The binder, an antibody Fv, covered two helical stretches of a bacterial four helix bundle protein, along with a short loop and the C-terminal tail. All structures and binding effects here were model predictions, and experiments might show otherwise.

Target: MPRYEELGVWQLANKLVMEVCRIVNQYPREATCNDLAIQMKGSAMGVAMNIAEGHSQQTLDEYRHFLEAAMNSLRDIILFLRISHQNQLINEASYNFLLKEYERVKCLVLSIVKWIENETNNSAIAA

Starting Fv: VH: EVQLVQSGAEVKKPGESLKISCKGSGYFSDKDGLGWVRQMPGKGLEWMGIIIQFISEIRYSPSFQGQVTISADKSITTAYLQWSSLKASDTAMYYCARGVRGGVGTFFHWGQGTLVTVSS VL: DIVMTQTPLSSPVTLGQPASISCRSSQSVVDSSGKTKLYWLQQRPGQPPRLLIYEVSNRYSGVPDRFSGSGAGTDFTLKISRVEAEDVGVYYCMQSYKYPWTFGGGTKVEIK

Folding the sequences together gives this model.
Amino acid sequence: MPRYEELGVWQLANKLVMEVCRIVNQYPREATCNDLAIQMKGSAMGVAMNIAEGHSQQTLDEYRHFLEAAMNSLRDIILFLRISHQNQLINEASYNFLLKEYERVKCLVLSIVKWIENETNNSAIAA
Amino acid sequence: EVQLVQSGAEVKKPGESLKISCKGSGYFSDKDGLGWVRQMPGKGLEWMGIIIQFISEIRYSPSFQGQVTISADKSITTAYLQWSSLKASDTAMYYCARGVRGGVGTFFHWGQGTLVTVSS
Amino acid sequence: DIVMTQTPLSSPVTLGQPASISCRSSQSVVDSSGKTKLYWLQQRPGQPPRLLIYEVSNRYSGVPDRFSGSGAGTDFTLKISRVEAEDVGVYYCMQSYKYPWTFGGGTKVEIK
């Protein structure tokens, strides 16, 4: 099993790709709604893909770089969920579920980024 | 004072499983990395991998990927190194080593070592 | 993988004389914050390794001041100003910048 598949934050992000796809496949076929659906799938995929790629890196600097890209995708998907909700494209229960789960992914990714920052910016502390 | 205490020496036959432990006493944090290092008889040091529980990070050296399992017990400060099927070539001294925050790759504290002997 | 090359393989020295051990990395081991992830370990006979020097030149707590580390670029040096009997053992350099983390092959210091 690839190493990133054992990572809990990746497992959550990957599961959410499927949930986003299920939800946006129900959007109206109008051009604007279709464009939003494509962007939402792309952003959801971006979250999972950047976490996996970052974990595959050989240095903490590279890992952080990809995790910061994942944060950008997280910002985008959270924005698209709010737009979808404001335009009544997603019901209240699905909106609250996806938002809560993506906020959880965001917190987990951020905690890793901050941990890496502490490891790279501080000198080793003797015990 | 931080100390790392490893489980005792093991004598095993090829094909048997084994799980050895490394327990920290004194200050211990799930944010600190705990690594495993192999030293084959008369040879140098080889990094096997590291676990950092706080961020759910386990990384293996490619030479050991799929050969061993690194894990830790979240409720106590114990890390483990495990083989599902030992080979004679696994005969070696195994050390655990711990970094501190700001020095995860700096092995500040070392266990006393666990000698694993695998022979028919 | 970053290869760490140590020279010499063996360093017999007379008590009280200096010893110098070289380590060369095959690539940069400097992280984005400018820290050089280069470390020196000592392994006395029959003992686990212990940390001597972290981040090129910083002595770990309890390490005598006769041990010093220096380096520029990819070339690093551990010096013992006056070798004592307890300094007998094998010395390793190590990098922790790029996975897999790697050690040098070791330098045995022994008394003539």

Residues were numbered sequentially along each chain, not by an antibody scheme. Each round was compared with the parent, the best design up to that point.

The first round tried light-chain S33T, where the serine had hydrogen-bonded to the backbone of target Thr120. For predicted binding, the substitution was neutral. Threonine kept that bond and rested against target Thr120 and Asn121, but the added contact apparently counted for little.

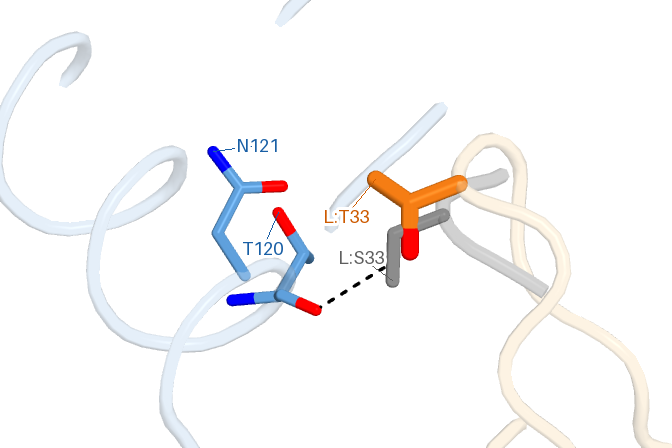
Light-chain S33T, with the old side chain in gray, the new one in orange, and target Thr120 and Asn121 in blue. Here and below, any dashes link polar atoms that lie close in one sampled model; the text counts only contacts that most of the models share.

Light-chain K35N replaced a lysine that lay against target Thr120 and hydrogen-bonded to the Asn122 backbone. Per the model, binding moved neither up nor down. Asparagine bonded instead to target Ser123 and the Thr120 backbone, suggesting an even trade of polar contacts.

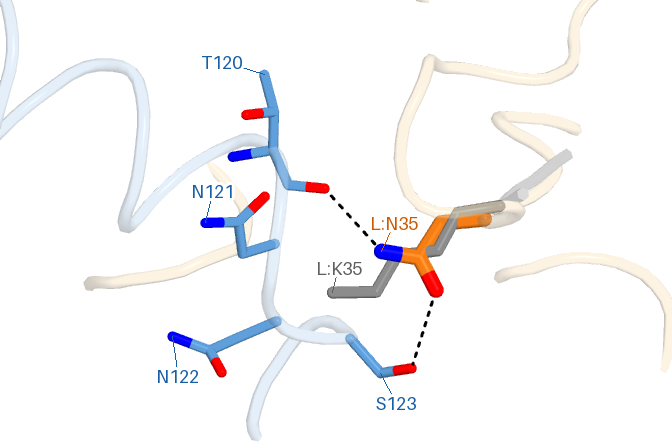
Light-chain K35N with target Thr120, Asn121, Asn122 and Ser123.

Heavy-chain F108E put an acid in place of a CDR-H3 ring that covered target Ala124, Ile125 and Ala126. It basically left computed binding as it was. Glutamate only grazed the two alanines, so close packing on this possibly mobile tail seemed dispensable.

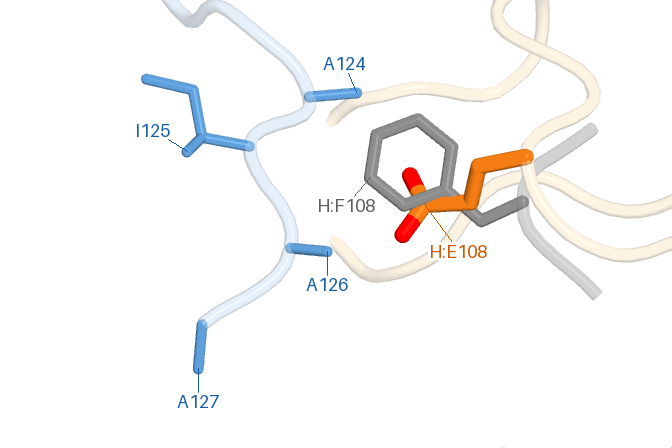
Heavy-chain F108E with target Ala124, Ile125, Ala126 and Ala127.

Light-chain Y97V changed a CDR-L3 tyrosine that leaned on target Thr59. Upon this substitution, the complex was predicted to form less readily. No reliable structure emerged, but the short, β-branched valine may have lacked the reach or shape this site needed.

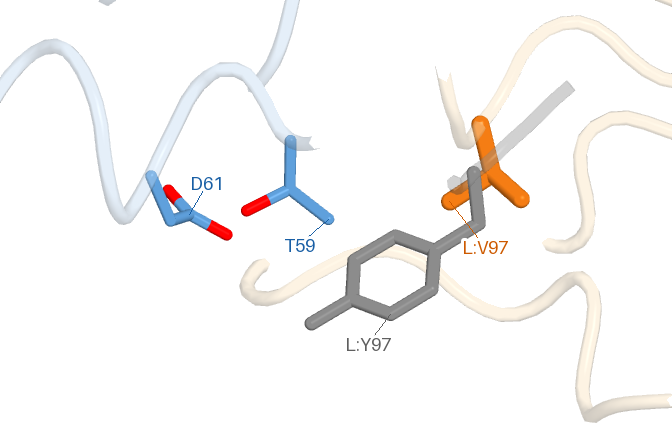
Light-chain Y97V with target Thr59 and Asp61.

Light-chain Y99D replaced a tyrosine that packed against target Gln58 and held it through backbone hydrogen bonds. In the model, this disfavored binding. The variant could not be placed with confidence; plausibly, a small charged side chain was a poor stand-in for the broad ring.

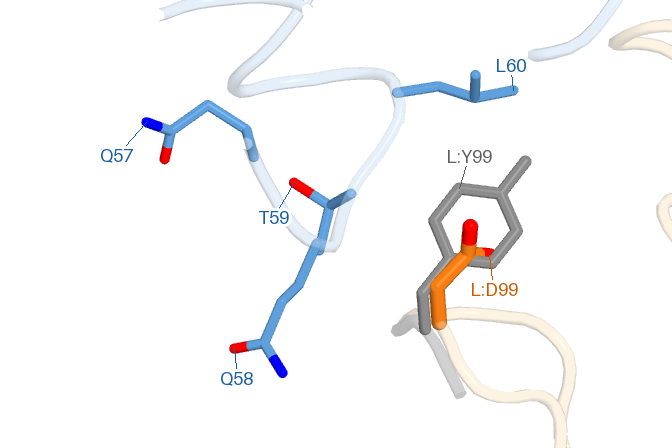
Light-chain Y99D, laid onto the parent's pose, with target Gln57, Gln58, Thr59 and Leu60.

Light-chain K98E reversed the charge of a residue lying along target Gln58 and Thr59. For predicted binding, it was detrimental. The new contacts were uncertain, though repulsion from the target's nearby Asp61 and Glu62 was a likely cause. The starting design remained the parent.

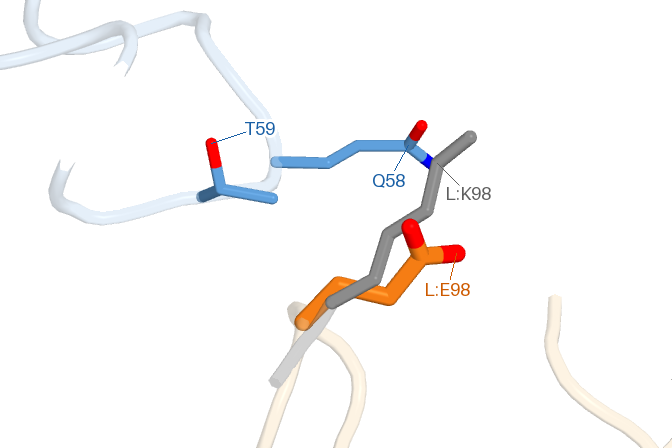
Light-chain K98E with target Gln58 and Thr59.

Heavy-chain E57L exchanged a CDR-H2 glutamate that hydrogen-bonded to target His55 and Tyr63 and pressed against the latter. Modelled binding moved upward, and the variant became the parent. Leucine only brushed those residues, and light-chain Tyr54 and Tyr60 lost contacts with the target's tail, so the contacts did not explain the gain. Perhaps stripping water from the glutamate had cost more than its bonds repaid.

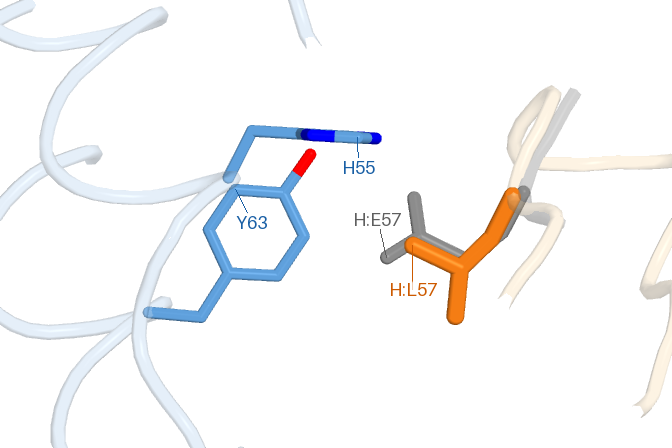
Heavy-chain E57L with target His55 and Tyr63.

Light-chain K98R altered the lysine beside target Gln58 and Thr59 while retaining its charge. It boosted predicted binding and was carried forward. Arginine stayed against target Thr59, hydrogen-bonded to Gln58 and formed a salt bridge with Glu62, although light-chain Tyr99 lost a bond to Gln58. Its longer reach probably paired the positive charge with the acid, consistent with glutamate's poor showing here.

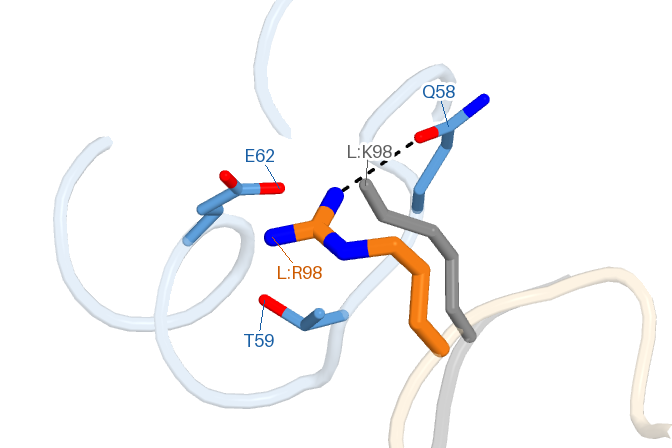
Light-chain K98R with target Gln58, Thr59 and Glu62.

Heavy-chain R101L replaced a CDR-H3 arginine that only skimmed target Trp115, Asn118 and Glu119. The complex was expected to form about as readily, and the parent stood. Leucine made just a glancing contact with target Glu119, and neither side chain appeared to contribute much.

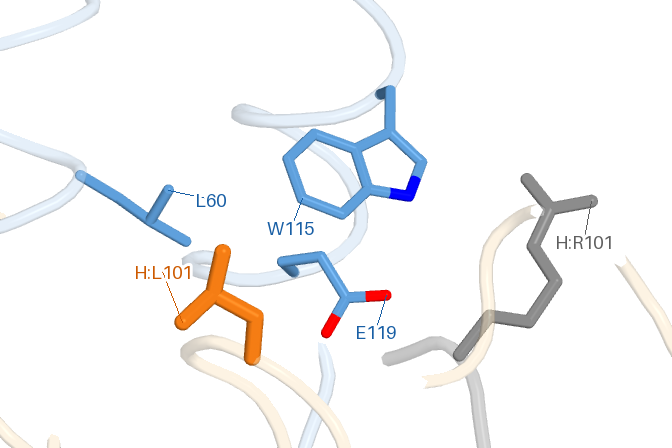
Heavy-chain R101L, with the parent laid onto the new pose, and target Leu60, Trp115 and Glu119.

Light-chain D31N neutralized a CDR-L1 aspartate in faint contact with target Asp61 and Thr120. In the model, this favored binding, and it was kept. Asparagine hydrogen-bonded to the backbone of target Thr120. Meanwhile, light-chain Ser33 gained a bond to target Asn121, and light-chain Lys35 and Glu55 engaged target Ser123. The amide likely helped by supplying a hydrogen-bond donor and removing a negative charge near target Asp61.

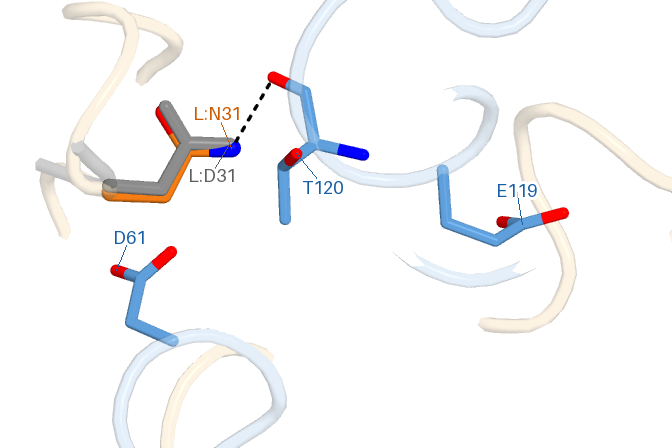
Light-chain D31N with target Asp61, Glu119 and Thr120.

Heavy-chain S56G removed a CDR-H2 side chain that scarcely reached target Leu7 and His55. For computed binding, it was neutral, and serine stayed. Glycine had the same marginal contacts, which suggested that the hydroxyl added little.

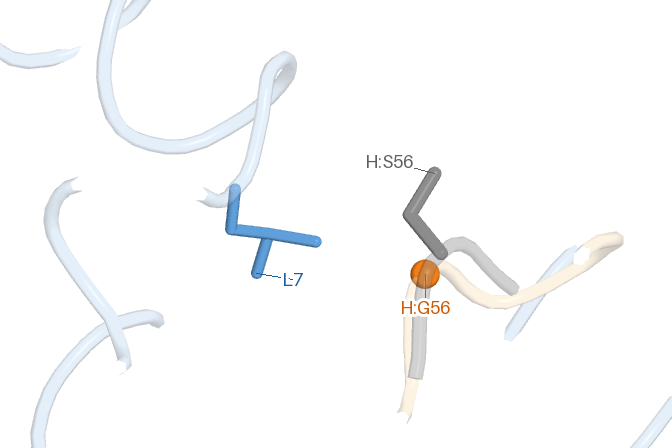
Heavy-chain S56G with target Leu7.

Light-chain Y99F took the hydroxyl off the tyrosine that rested on target Gln58 and paired with its backbone. Per the model, binding moved upward, giving a new parent. Phenylalanine preserved both interactions. Elsewhere, heavy-chain Gly102 gained a backbone bond with target Ala124, while light-chain Lys35 lost its bond to target Ser123. The local contacts left the gain unexplained, but together with the aspartate result it suggested a site suited to a nonpolar ring.

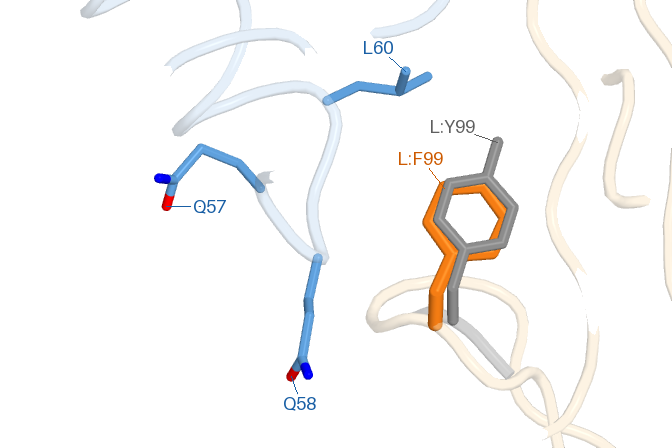
Light-chain Y99F with target Gln57, Gln58 and Leu60.

Heavy-chain R59T shortened a CDR-H2 residue that hydrogen-bonded to the backbone of target His55 and Gln57. The complex was predicted to form less readily, so arginine was retained. Threonine made no lasting contact with the target, presumably being too short, and new contacts from heavy-chain Ile55 and Ser56 apparently did not compensate.

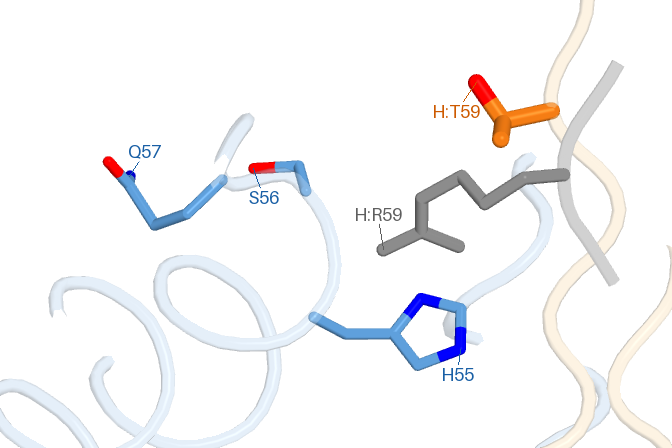
Heavy-chain R59T with target His55, Ser56 and Gln57.

Light-chain Y97L replaced the tyrosine that, in this parent, lay against target Thr59 and hydrogen-bonded to Asp61. It left predicted binding essentially unchanged and was not adopted. Leucine only lightly touched target Gln58 and Thr59. Since valine had fared worse in an earlier parent, sufficient bulk or freedom from β-branching may have mattered more than the ring or its hydrogen bond.

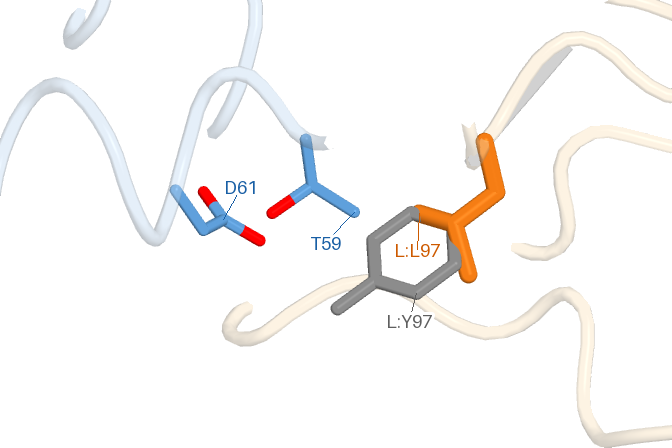
Light-chain Y97L with target Thr59 and Asp61.

The best design overall combined heavy-chain E57L with light-chain D31N+K98R+Y99F. Its interface was confidently modelled, and its predicted binding ranked far above that of the start.

Final Fv: VH: EVQLVQSGAEVKKPGESLKISCKGSGYFSDKDGLGWVRQMPGKGLEWMGIIIQFISLIRYSPSFQGQVTISADKSITTAYLQWSSLKASDTAMYYCARGVRGGVGTFFHWGQGTLVTVSS VL: DIVMTQTPLSSPVTLGQPASISCRSSQSVVNSSGKTKLYWLQQRPGQPPRLLIYEVSNRYSGVPDRFSGSGAGTDFTLKISRVEAEDVGVYYCMQSYRFPWTFGGGTKVEIK

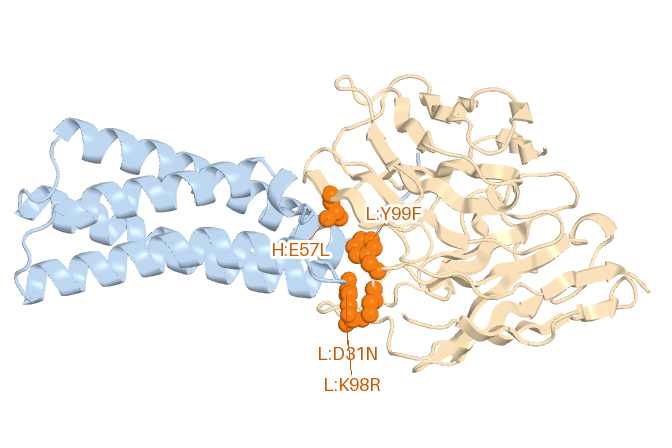
The whole final complex, with the target in pale blue, the binder in pale orange and the substituted side chains as orange spheres.

Overall, the predictions favored a binder that respected the target's acidic patch at Asp61 and Glu62, with arginine at light-chain 98 and a neutral amide at light-chain 31. Along the adjoining loop, they favored a nonpolar ring at light-chain 99, a bulky residue such as tyrosine or leucine at light-chain 97, and a long hydrogen-bond donor at heavy-chain 59. At heavy-chain 57, leucine was preferred to glutamate.

The final model also set heavy-chain Ile52, Phe54, Ile55 and Val104 around target Trp115, with the CDR-H3 backbone holding target Glu119, though no round tested those residues. Contacts near the target's tail tolerated the changes tried. The predictions argued against acids at light-chain 31, 98 and 99 or heavy-chain 57, and against short, β-branched side chains at light-chain 97 or heavy-chain 59.